The target is a PH domain-containing protein from Leeuwenhoekiella.

Target sequence: MSTTQDYFFTIQLFNKDIEELNLWMTHLENLTTEINQLAVIEKQLLKNIDINYNLLAFRRKNTLFMASIFRQEQRLLKEKEYGHETYNLKWNREHDLHRSLFTQHLKAFRALQSTVYKKLSLLERR

Starting antibody Fv: VH: QVQLVQSGAEVKKPGSSVKVSCKASGGTDINYTISWVRQAPGQGLEYLGWIVPLLDADKYNEKFKGRVTITADKSTSTAYMELSSLRSEDTAVYYCARSPKFSRHSRFDLDYWGQGTMVTVSS VL: DVVMTQSPLSLPVTLGQPASISCRSSQSLLDSSGNTLLYWFQQRPGQSPRRLIYKVSNRSSGVPDRFSGSGSGTDFTLKISRVEAEDVGVYYCMQATHSPPTFGQGTKLEIK

Modelled complex:
């Protein structure tokens, strides 16, 4: 059984994780728009099959990651409201994994975005 | 802006089901939430549930658990609400409302509303 | 479910005079993240609801600045600084901090 202080810290730590997941979700919502814009640019200006494939694959990854973040948020909300666990190493490791995956996901997006902009900068003007 | 157009009025017998549609036009958001709200004649507003089509995620007000089904067809930008085992107290105008985001702090913003669909349940 | 109690339920007002509508919740609407999901809707006769105010005090686009929202915790207020004829209708508060979202009973604003 948690002490009163353990319960208080547990709620604060769940809240911190929930807030961070919500911020990541907002960012991923914005990435959906950016990926779609890059896809339009590719179709209209670059017409590059490899870039097209990579943009579509990344859009799918972004949607799947949004679903993963959504599910984790729901798990934390349920545990906070109805659960009996203290905030333990399991929850911390799951959150750290999601943070690492989110960071890697953003880096991969920026690399793909940079590739598109580099090819745009090399377009011959007519 | 987004416009929401709902299906026409319906008259139903107790024990039957009704399915109301809500078609969106003019929006480019894919991260939206569709909520369903009803209003009995001369009464206030009552929340039924929501759906996030992108994630295939939905939630219902516990009062209606087992009777309400909320679905969406992303290809037609149309959401549906089906209420089964109709009772006379289900007589109401049914509204859809749309929020341009689905994150927890914004999904209930209810920016856009449909015109409403009158459902009358009489024996 | 969180109960939202509005007062008054009927509000006759002289044109050009201020109006004030109170909304009280049975539980605090402040969540652990510091958000308060309290909304005000206007329903003109024969029309669908229209959002006026979101998250306590933010006016929706196209809502005149004579409308203002305030409050915290369990007590919230919608104010109209000078009532105009187009303001006739029913006003609802809604909370979304707690599941499910719930509405007040409505306040019918009429011109005397």
């Amino acid at each position: 059984m948690s002490t009163t202080q353990d319960y208080f810290f547990t709620i604060q730590l769940f809240n911190k994780d929930i807030e961070e997941l919500n911020l990541w979700m907002t960012h991923l919502e914005n990435l959906t728009t950016e990926i779609n814009q890059l896809a339009v640019i590719e179709k209209q200006l670059l017409k590059n099959i490899d870039i097209n494939y990579n943009l579509l694959a990344f859009r799918r990854k972004n949607t799947l990651f949004m679903a993963s973040i959504f599910r984790q948020e729901q798990r934390l909300l349920k545990e906070k409201e109805y659960g009996h666990e203290t905030y333990n190493l399991k929850w911390n490791r799951e959150h750290d994994l999601h943070r690492s995956l989110f960071t890697q996901h953003l880096k991969a997006f920026r690399a793909l975005q940079s590739t598109v902009y580099k090819k745009l900068s090399l377009l011959e003007r007519r | 802006q987004v416009q929401l157009v709902q299906s026409g009025a319906e008259v139903k017998k107790p024990g039957s089901s009704v399915k109301v549609s809500c078609k969106a036009s003019g929006g480019t958001d894919i991260n939206y939430t569709i909520s369903w709200v009803r209003q009995a004649p001369g009464q206030g507003l009552e929340y039924l549930g929501w759906i996030v089509p992108l994630l295939d995620a939905d939630k219902y007000n516990e009062k209606f658990k087992g009777r309400v089904t909320i679905t969406a067809d992303k290809s037609t930008s149309t959401a549906y609400m089906e209420l089964s085992s109709l009772r006379s107290e289900d007589t109401a105008v049914y509204y859809c409302a749309r929020s341009p985001k689905f994150s927890r702090h914004s999904r209930f913003d209810l920016d856009y509303w449909g015109q409403g669909t009158m459902v009358t349940v009489s024996s | 479910d969180v109960v939202m109690t509005q007062s008054p339920l009927s509000l006759p007002v002289t044109l050009g005079q201020p109006a004030s509508i109170s909304c009280r919740s049975s539980q605090s609407l402040l969540d652990s993240s510091g958000n308060t999901l309290l909304y005000w809707f206007q329903q003109r006769p024969g029309q669908s609801p229209r959002r006026l105010i979101y998250k306590v005090s933010n006016r929706s686009s196209g809502v005149p600045d004579r409308f203002s929202g305030s409050g915290s915790g369990t007590d919230f207020t919608l104010k109209i600084s000078r009532v105009e004829a187009e303001d006739v209708g029913v006003y609802y508060c809604m909370q979304a901090t707690h599941s499910p979202p719930t509405f007040g009973q409505g306040t019918k604003l009429e011109i005397k």

Every structure and outcome here reflects a computed view of the interface, not a laboratory measurement.

The first mutant, F102V+R107H in the heavy chain (HC; each chain is numbered sequentially), probably sank below the starting design in predicted affinity. HC Phe102 in CDR-H3 had rested against target Met25, Glu29 and Met66, its backbone hydrogen-bonded to Glu29, while HC Arg107 had grazed target Phe70 and Glu73. Valine may be too short to reach the methionines, but the mutant could not be placed reliably. The start remained the parent, the best design so far.

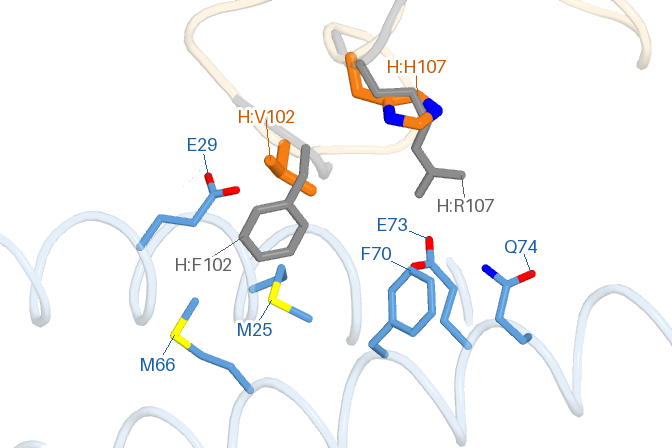
HC F102V+R107H overlaid on the parent's pose near target Met25, Glu29, Met66 and Glu73, with old side chains gray, new ones orange and target residues blue. Dashes in these pictures mark polar contacts in a single prediction; the description keeps to bonds found in a majority of the models.

For HC S103N+R107T with light-chain (LC) S32N, predicted affinity was lower than the parent's. HC Ser103 had brushed target Asn22, Thr26 and Glu29, and LC Ser32 in CDR-L1 had hydrogen-bonded to target Asn15. All the replacements were polar, but without a dependable structure their contacts were unknown, and no single substitution could be blamed.

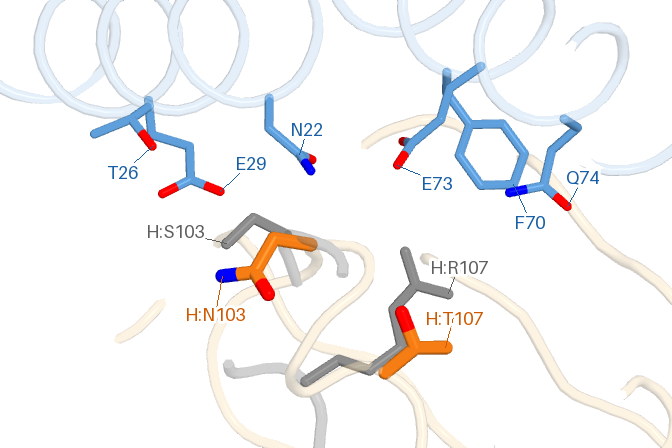
HC S103N+R107T with target Asn22, Thr26, Glu29, Phe70 and Glu73.

What HC N31R+S103T did, basically, was reduce predicted binding. HC Asn31 in CDR-H1 had leaned on target Glu29, which HC Ser103 also approached. An arginine near a glutamate looks attractive on paper, and threonine adds only a methyl group to serine, yet no convincing arrangement emerged. The old contacts did not explain the loss.

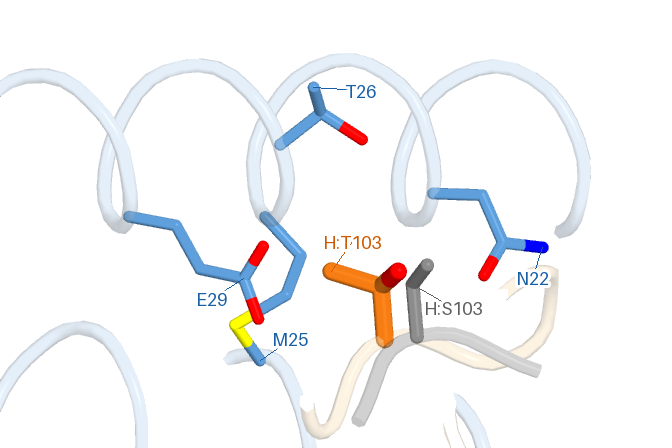
HC S103T with target Asn22, Met25, Thr26 and Glu29.

Judged against the parent, HC R107Y with LC S32A conferred diminished binding in the prediction. Alanine lacks the hydroxyl that LC Ser32 had offered near target Asn15, and tyrosine removed a positive charge near target Glu73. Either could have mattered, though the mutant's position on the target was too uncertain to tell.

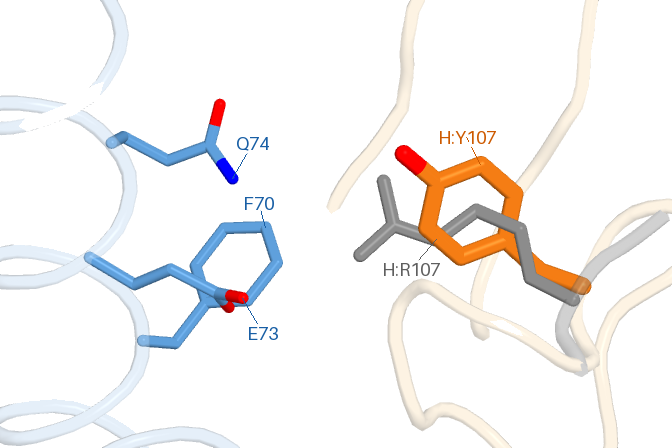
HC R107Y overlaid on the parent's pose beside target Phe70, Glu73 and Gln74.

With HC L55H+R107W, the antibody was expected to bind the target worse. HC Leu55 in CDR-H2 had covered a hydrophobic patch formed by target Met66, Ala67 and Phe70. Histidine's polar ring may have suited that patch poorly, or tryptophan may have been too bulky at HC 107. There was no trustworthy complex to settle the question.

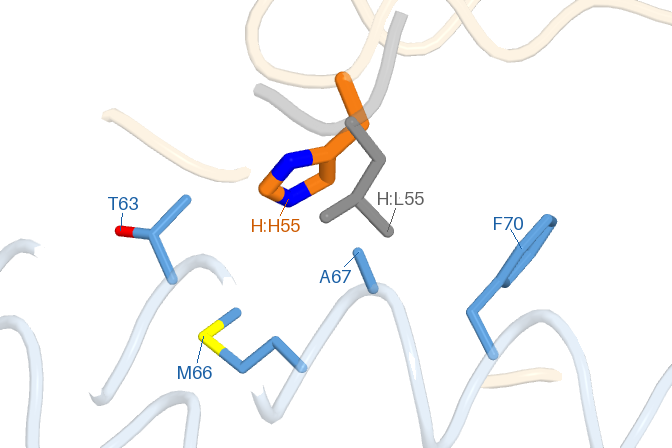
HC L55H overlaid on the parent's pose beside target Thr63, Met66, Ala67 and Phe70.

The HC L54I+F102L mutant's predicted affinity probably stayed level with the parent's. HC Ile54 met target Thr63 just as leucine had. HC Leu102 kept the backbone hydrogen bond to target Glu29 but let go of Met25 and Met66, while HC Arg107 gained a salt bridge to target Glu73. These changes may have offset each other, and the parent was retained.

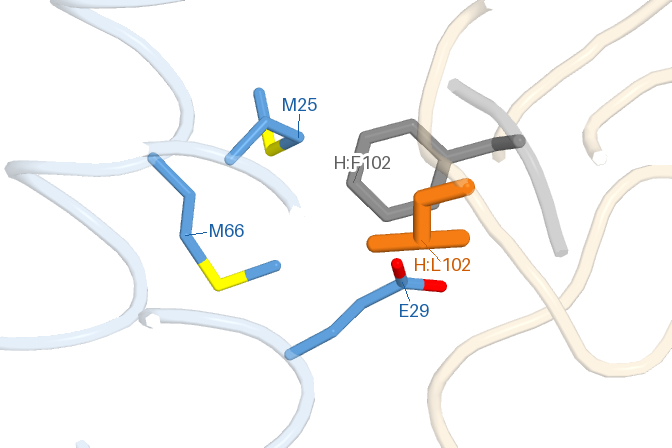
HC F102L with target Met25, Glu29 and Met66.

For HC L55I with LC S33R, computed affinity was similar to the parent's. HC Ile55 held on to target Ala67 and Phe70 but lost Met66. LC Arg33 reached target Leu23, where serine had only skimmed Glu19. It looked like an even trade, and neither substitution was carried forward.

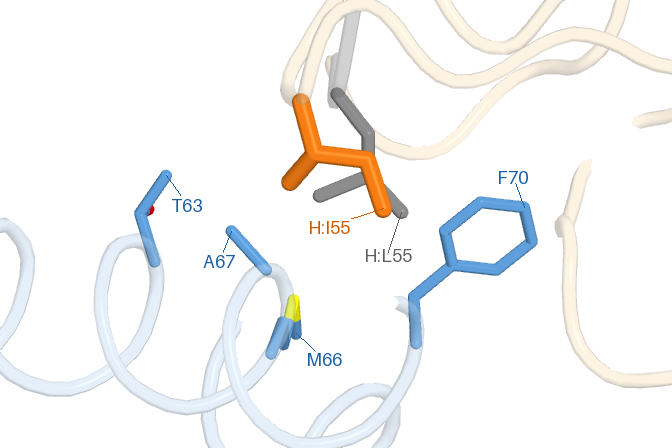
HC L55I with target Thr63, Met66, Ala67 and Phe70.

What HC N31T+A57F did was boost predicted binding. HC residue 31 moved from target Glu29 to Met66, and HC Phe57 spanned target Phe70 and Gln74, where alanine had met only Phe70. HC Phe102 also reached Phe70, the salt bridge to target Glu73 passed from HC Arg104 to Arg107, and LC Ser33 gained a backbone hydrogen bond with target Glu19. Fuller coverage of the hydrophobic patch is a plausible reason, though neither substitution was tested alone. This mutant became the parent.

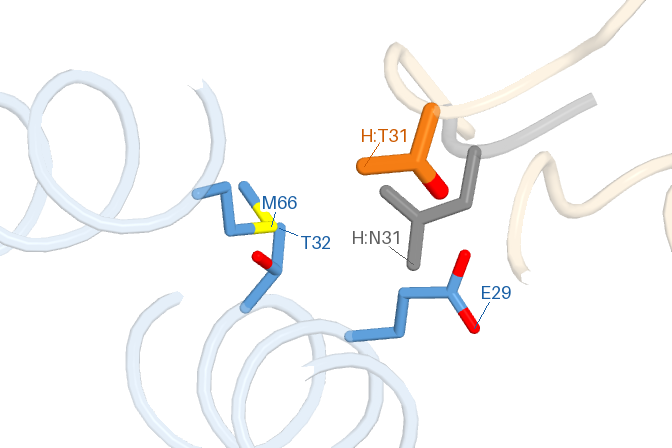
HC N31T with target Glu29, Thr32 and Met66.

Against this new parent, HC W50M+R107F conferred greatly diminished predicted binding. HC Trp50 in CDR-H2 had pressed against target Phe70, and HC Arg107 had paired with target Glu73. The mutant found no reliable placement, perhaps because it gave up both a broad aromatic surface and a complementary charge.

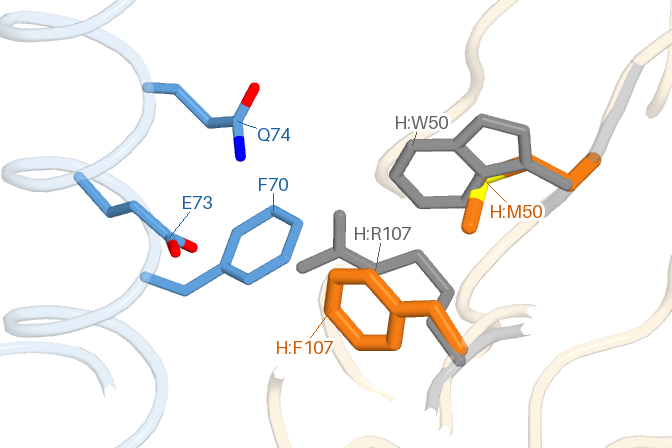
HC W50M+R107F overlaid on the parent's pose beside target Phe70, Glu73 and Gln74.

With HC S103W+R107V, the antibody was predicted to bind about equally well. HC Trp103 lay across target Asn22, Met25 and Glu29 but lacked serine's hydrogen bonds to Glu29, and HC Val107 made no lasting contact in place of the salt bridge. HC Ile30 and Thr31 lost their packing, HC Phe102 lost its backbone bond, and HC Asp29 came near the like-charged target Glu29. In possible compensation, HC Lys101 formed a salt bridge with that glutamate and LC Ser32 gained a backbone bond with target Asn15. The parent stayed.

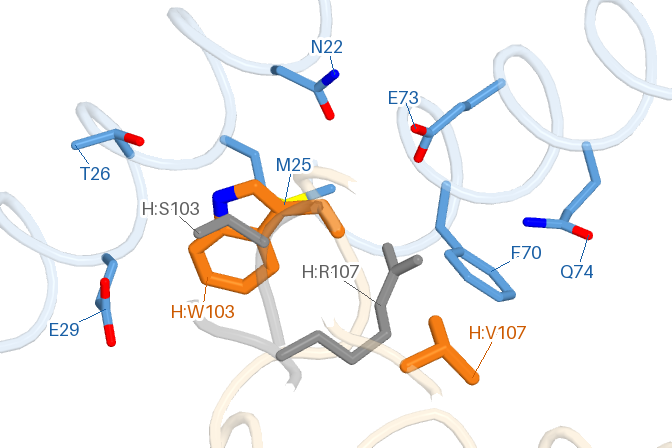
HC S103W+R107V with target Asn22, Met25, Glu29, Phe70 and Glu73.

The HC F102N+S103G mutant's modelled affinity probably fell below the parent's. Both positions kept their backbone hydrogen bonds to target Glu29. However, asparagine lost the ring's contacts with target Met25, Met66 and Phe70, and glycine lost serine's contact with Met25 and its side-chain bond to Glu29. HC Thr31 also left Met66. Backbone bonds alone apparently could not make up for the missing side-chain interactions.

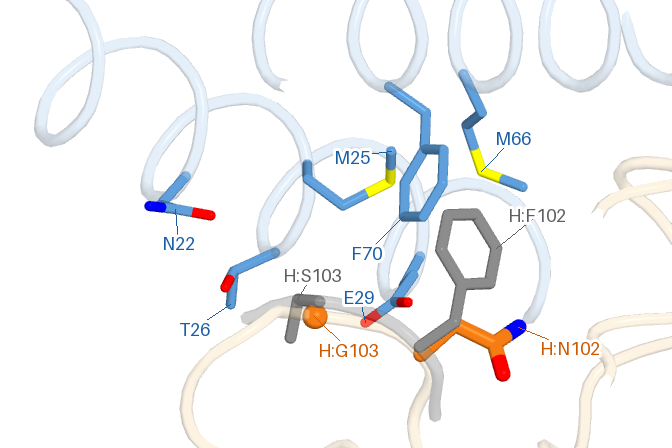
HC F102N+S103G with target Met25, Glu29, Met66 and Phe70.

For HC T31S+R104Q+R107F, predicted affinity was far lower than the parent's. HC Thr31 had touched target Met66, HC Arg104 had made a backbone hydrogen bond with target Asn22, and HC Arg107 had bridged to target Glu73. Removing two positive charges from a loop facing acidic residues may have been costly, but the new contacts could not be established.

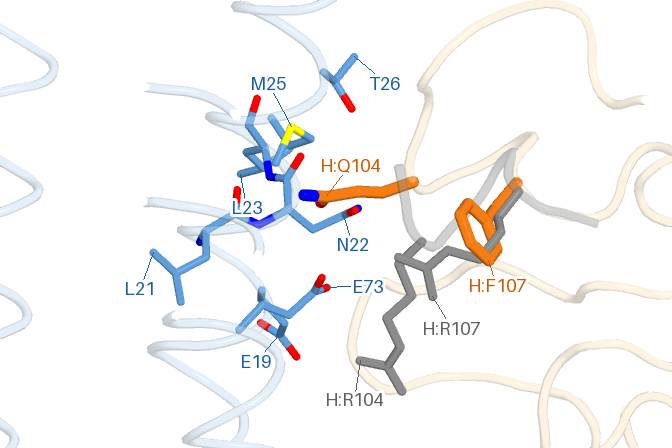
HC R104Q+R107F overlaid on the parent's pose near target Glu19, Asn22 and Glu73.

The net effect of HC K59N+R104T+H105T was to reduce predicted binding. HC Lys59 had been only marginally in contact with target Gln74, whereas HC Arg104 and His105 had both hydrogen-bonded to target Asn22, the histidine also nestling against it. Short, branched threonines may have disturbed that part of CDR-H3, although the modelled complex was too uncertain to confirm it.

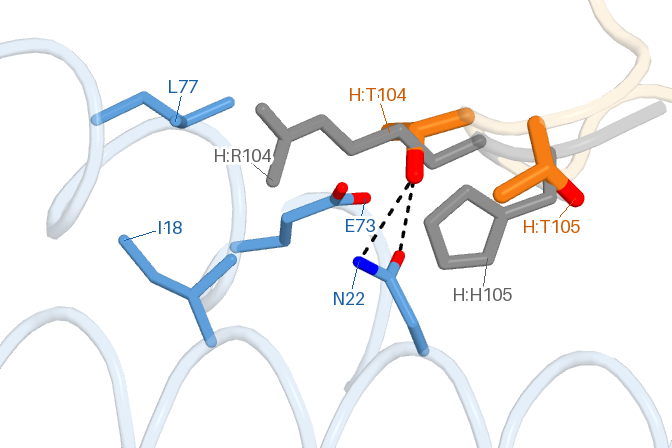
HC R104T+H105T with target Ile18, Asn22, Glu73 and Leu77.

Judged against the parent, HC T31I+L55T+S103N conferred improved predicted binding. HC Thr55 kept leucine's contacts with target Ala67 and Phe70 and added Arg71, perhaps because a small, partly polar side chain suits the edge of that patch. HC Asn103 preserved the hydrogen bonds to target Glu29 and also rested against it, while HC Ile31 left target Met66 and only grazed Thr63.

Elsewhere, HC Leu54 reached target Ala67 and HC Arg104 reached target Ile18, but HC Ile30 and His105 lost packing and LC Ser32 lost a hydrogen bond to target Glu19. The credit could not be divided, and all three substitutions passed into the new parent.

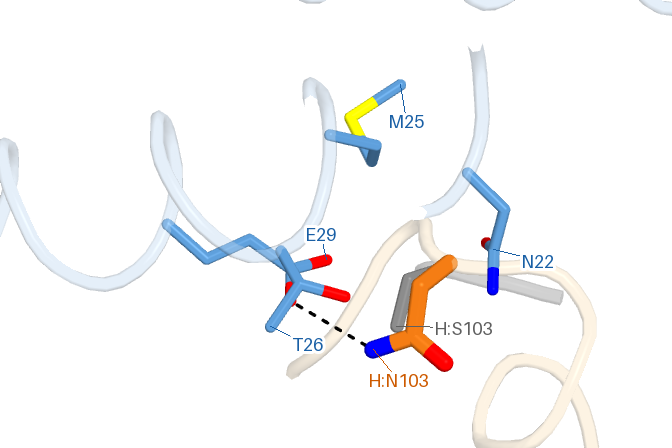
HC S103N with target Asn22, Met25, Thr26 and Glu29.

With HC K101G+N103S, the antibody was expected to bind better than that parent. Glycine gave up most of lysine's contact with target Glu29, while the restored HC Ser103 kept the hydrogen bonds to Glu29 and the contact with target Met25. The gains appeared in CDR-H1, where HC Ile30 settled onto target Thr63 and HC Ile31 onto Thr63 and Met66, although HC Arg104 and Arg107 shed some packing. Smaller CDR-H3 residues may have let the neighbouring loop sit closer. This mutant became the parent.

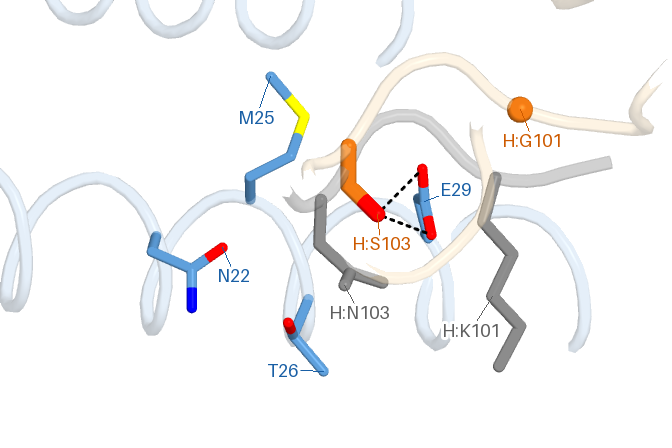
HC K101G+N103S with target Asn22, Met25, Thr26 and Glu29.

The predicted affinity of HC T55W+S103Y with LC S32E probably sank far below the parent's. Large rings replaced HC Thr55, which had fitted against target Ala67, Phe70 and Arg71, and HC Ser103, which had bonded to target Glu29. LC Glu32 put a negative charge where serine had hydrogen-bonded to target Glu19. No credible placement emerged. Crowding or repulsion could be responsible, though tryptophan had been tolerated at HC 103 in an earlier background.

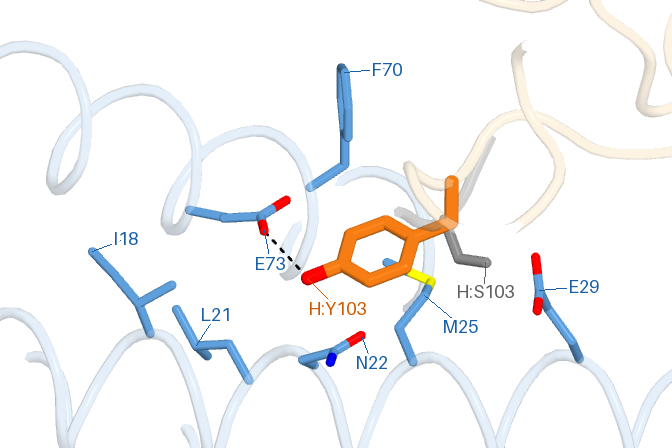
HC S103Y with target Asn22, Met25, Glu29, Phe70 and Glu73.

The best design overall was therefore the HC K101G+N103S mutant. It differed from the start by HC N31I+L55T+A57F+K101G and was predicted to bind far better, with moderate confidence in its modelled interface.

Final sequence: VH: QVQLVQSGAEVKKPGSSVKVSCKASGGTDIIYTISWVRQAPGQGLEYLGWIVPLTDFDKYNEKFKGRVTITADKSTSTAYMELSSLRSEDTAVYYCARSPGFSRHSRFDLDYWGQGTMVTVSS VL: DVVMTQSPLSLPVTLGQPASISCRSSQSLLDSSGNTLLYWFQQRPGQSPRRLIYKVSNRSSGVPDRFSGSGSGTDFTLKISRVEAEDVGVYYCMQATHSPPTFGQGTKLEIK

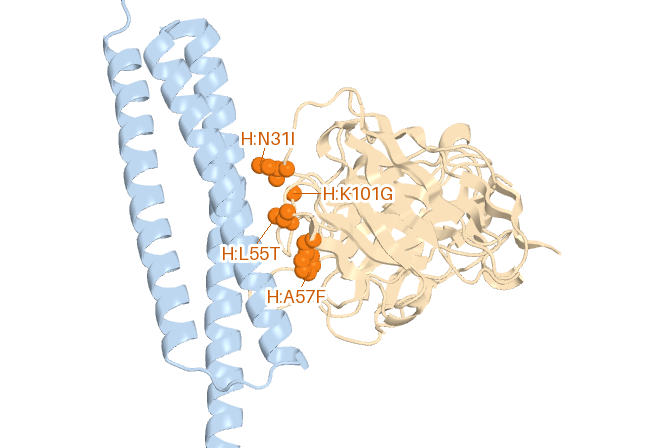
The whole final complex, with the target pale blue, the binder pale orange and side chains that differ from the start as orange spheres.

The predictions favor a binder that covers the target's helical patch around Met66, Ala67 and Phe70 with hydrophobic side chains. In the best design, HC Trp50, Val52, Phe57 and Phe102 gathered around target Phe70, with Phe102 also reaching Met25 and Met66. Aliphatic HC Ile30, Ile31 and Leu54 covered target Thr63, and the compact HC Thr55 fitted beside target Arg71.

Around that core, they favor polar partners. HC Ser103, Ser106 and the Phe102 backbone hydrogen-bonded to target Glu29, with a glycine alongside at HC 101, and HC His105 bonded to target Asn22. HC Arg104 and Arg107 paired with target Glu19 and Glu73 respectively, while LC Ser32 and Ser33 offered hydrogen bonds to Glu19.

The cautions are less certain, because every mutant combined substitutions. The predictions argue against small or polar residues at HC 102, rings at HC 55, an acid at LC 32, and giving up HC Trp50, Arg104 or His105. They also favor keeping arginine at HC 107: valine was tolerated in one combination, but every mutant with an aromatic residue there was predicted to bind worse.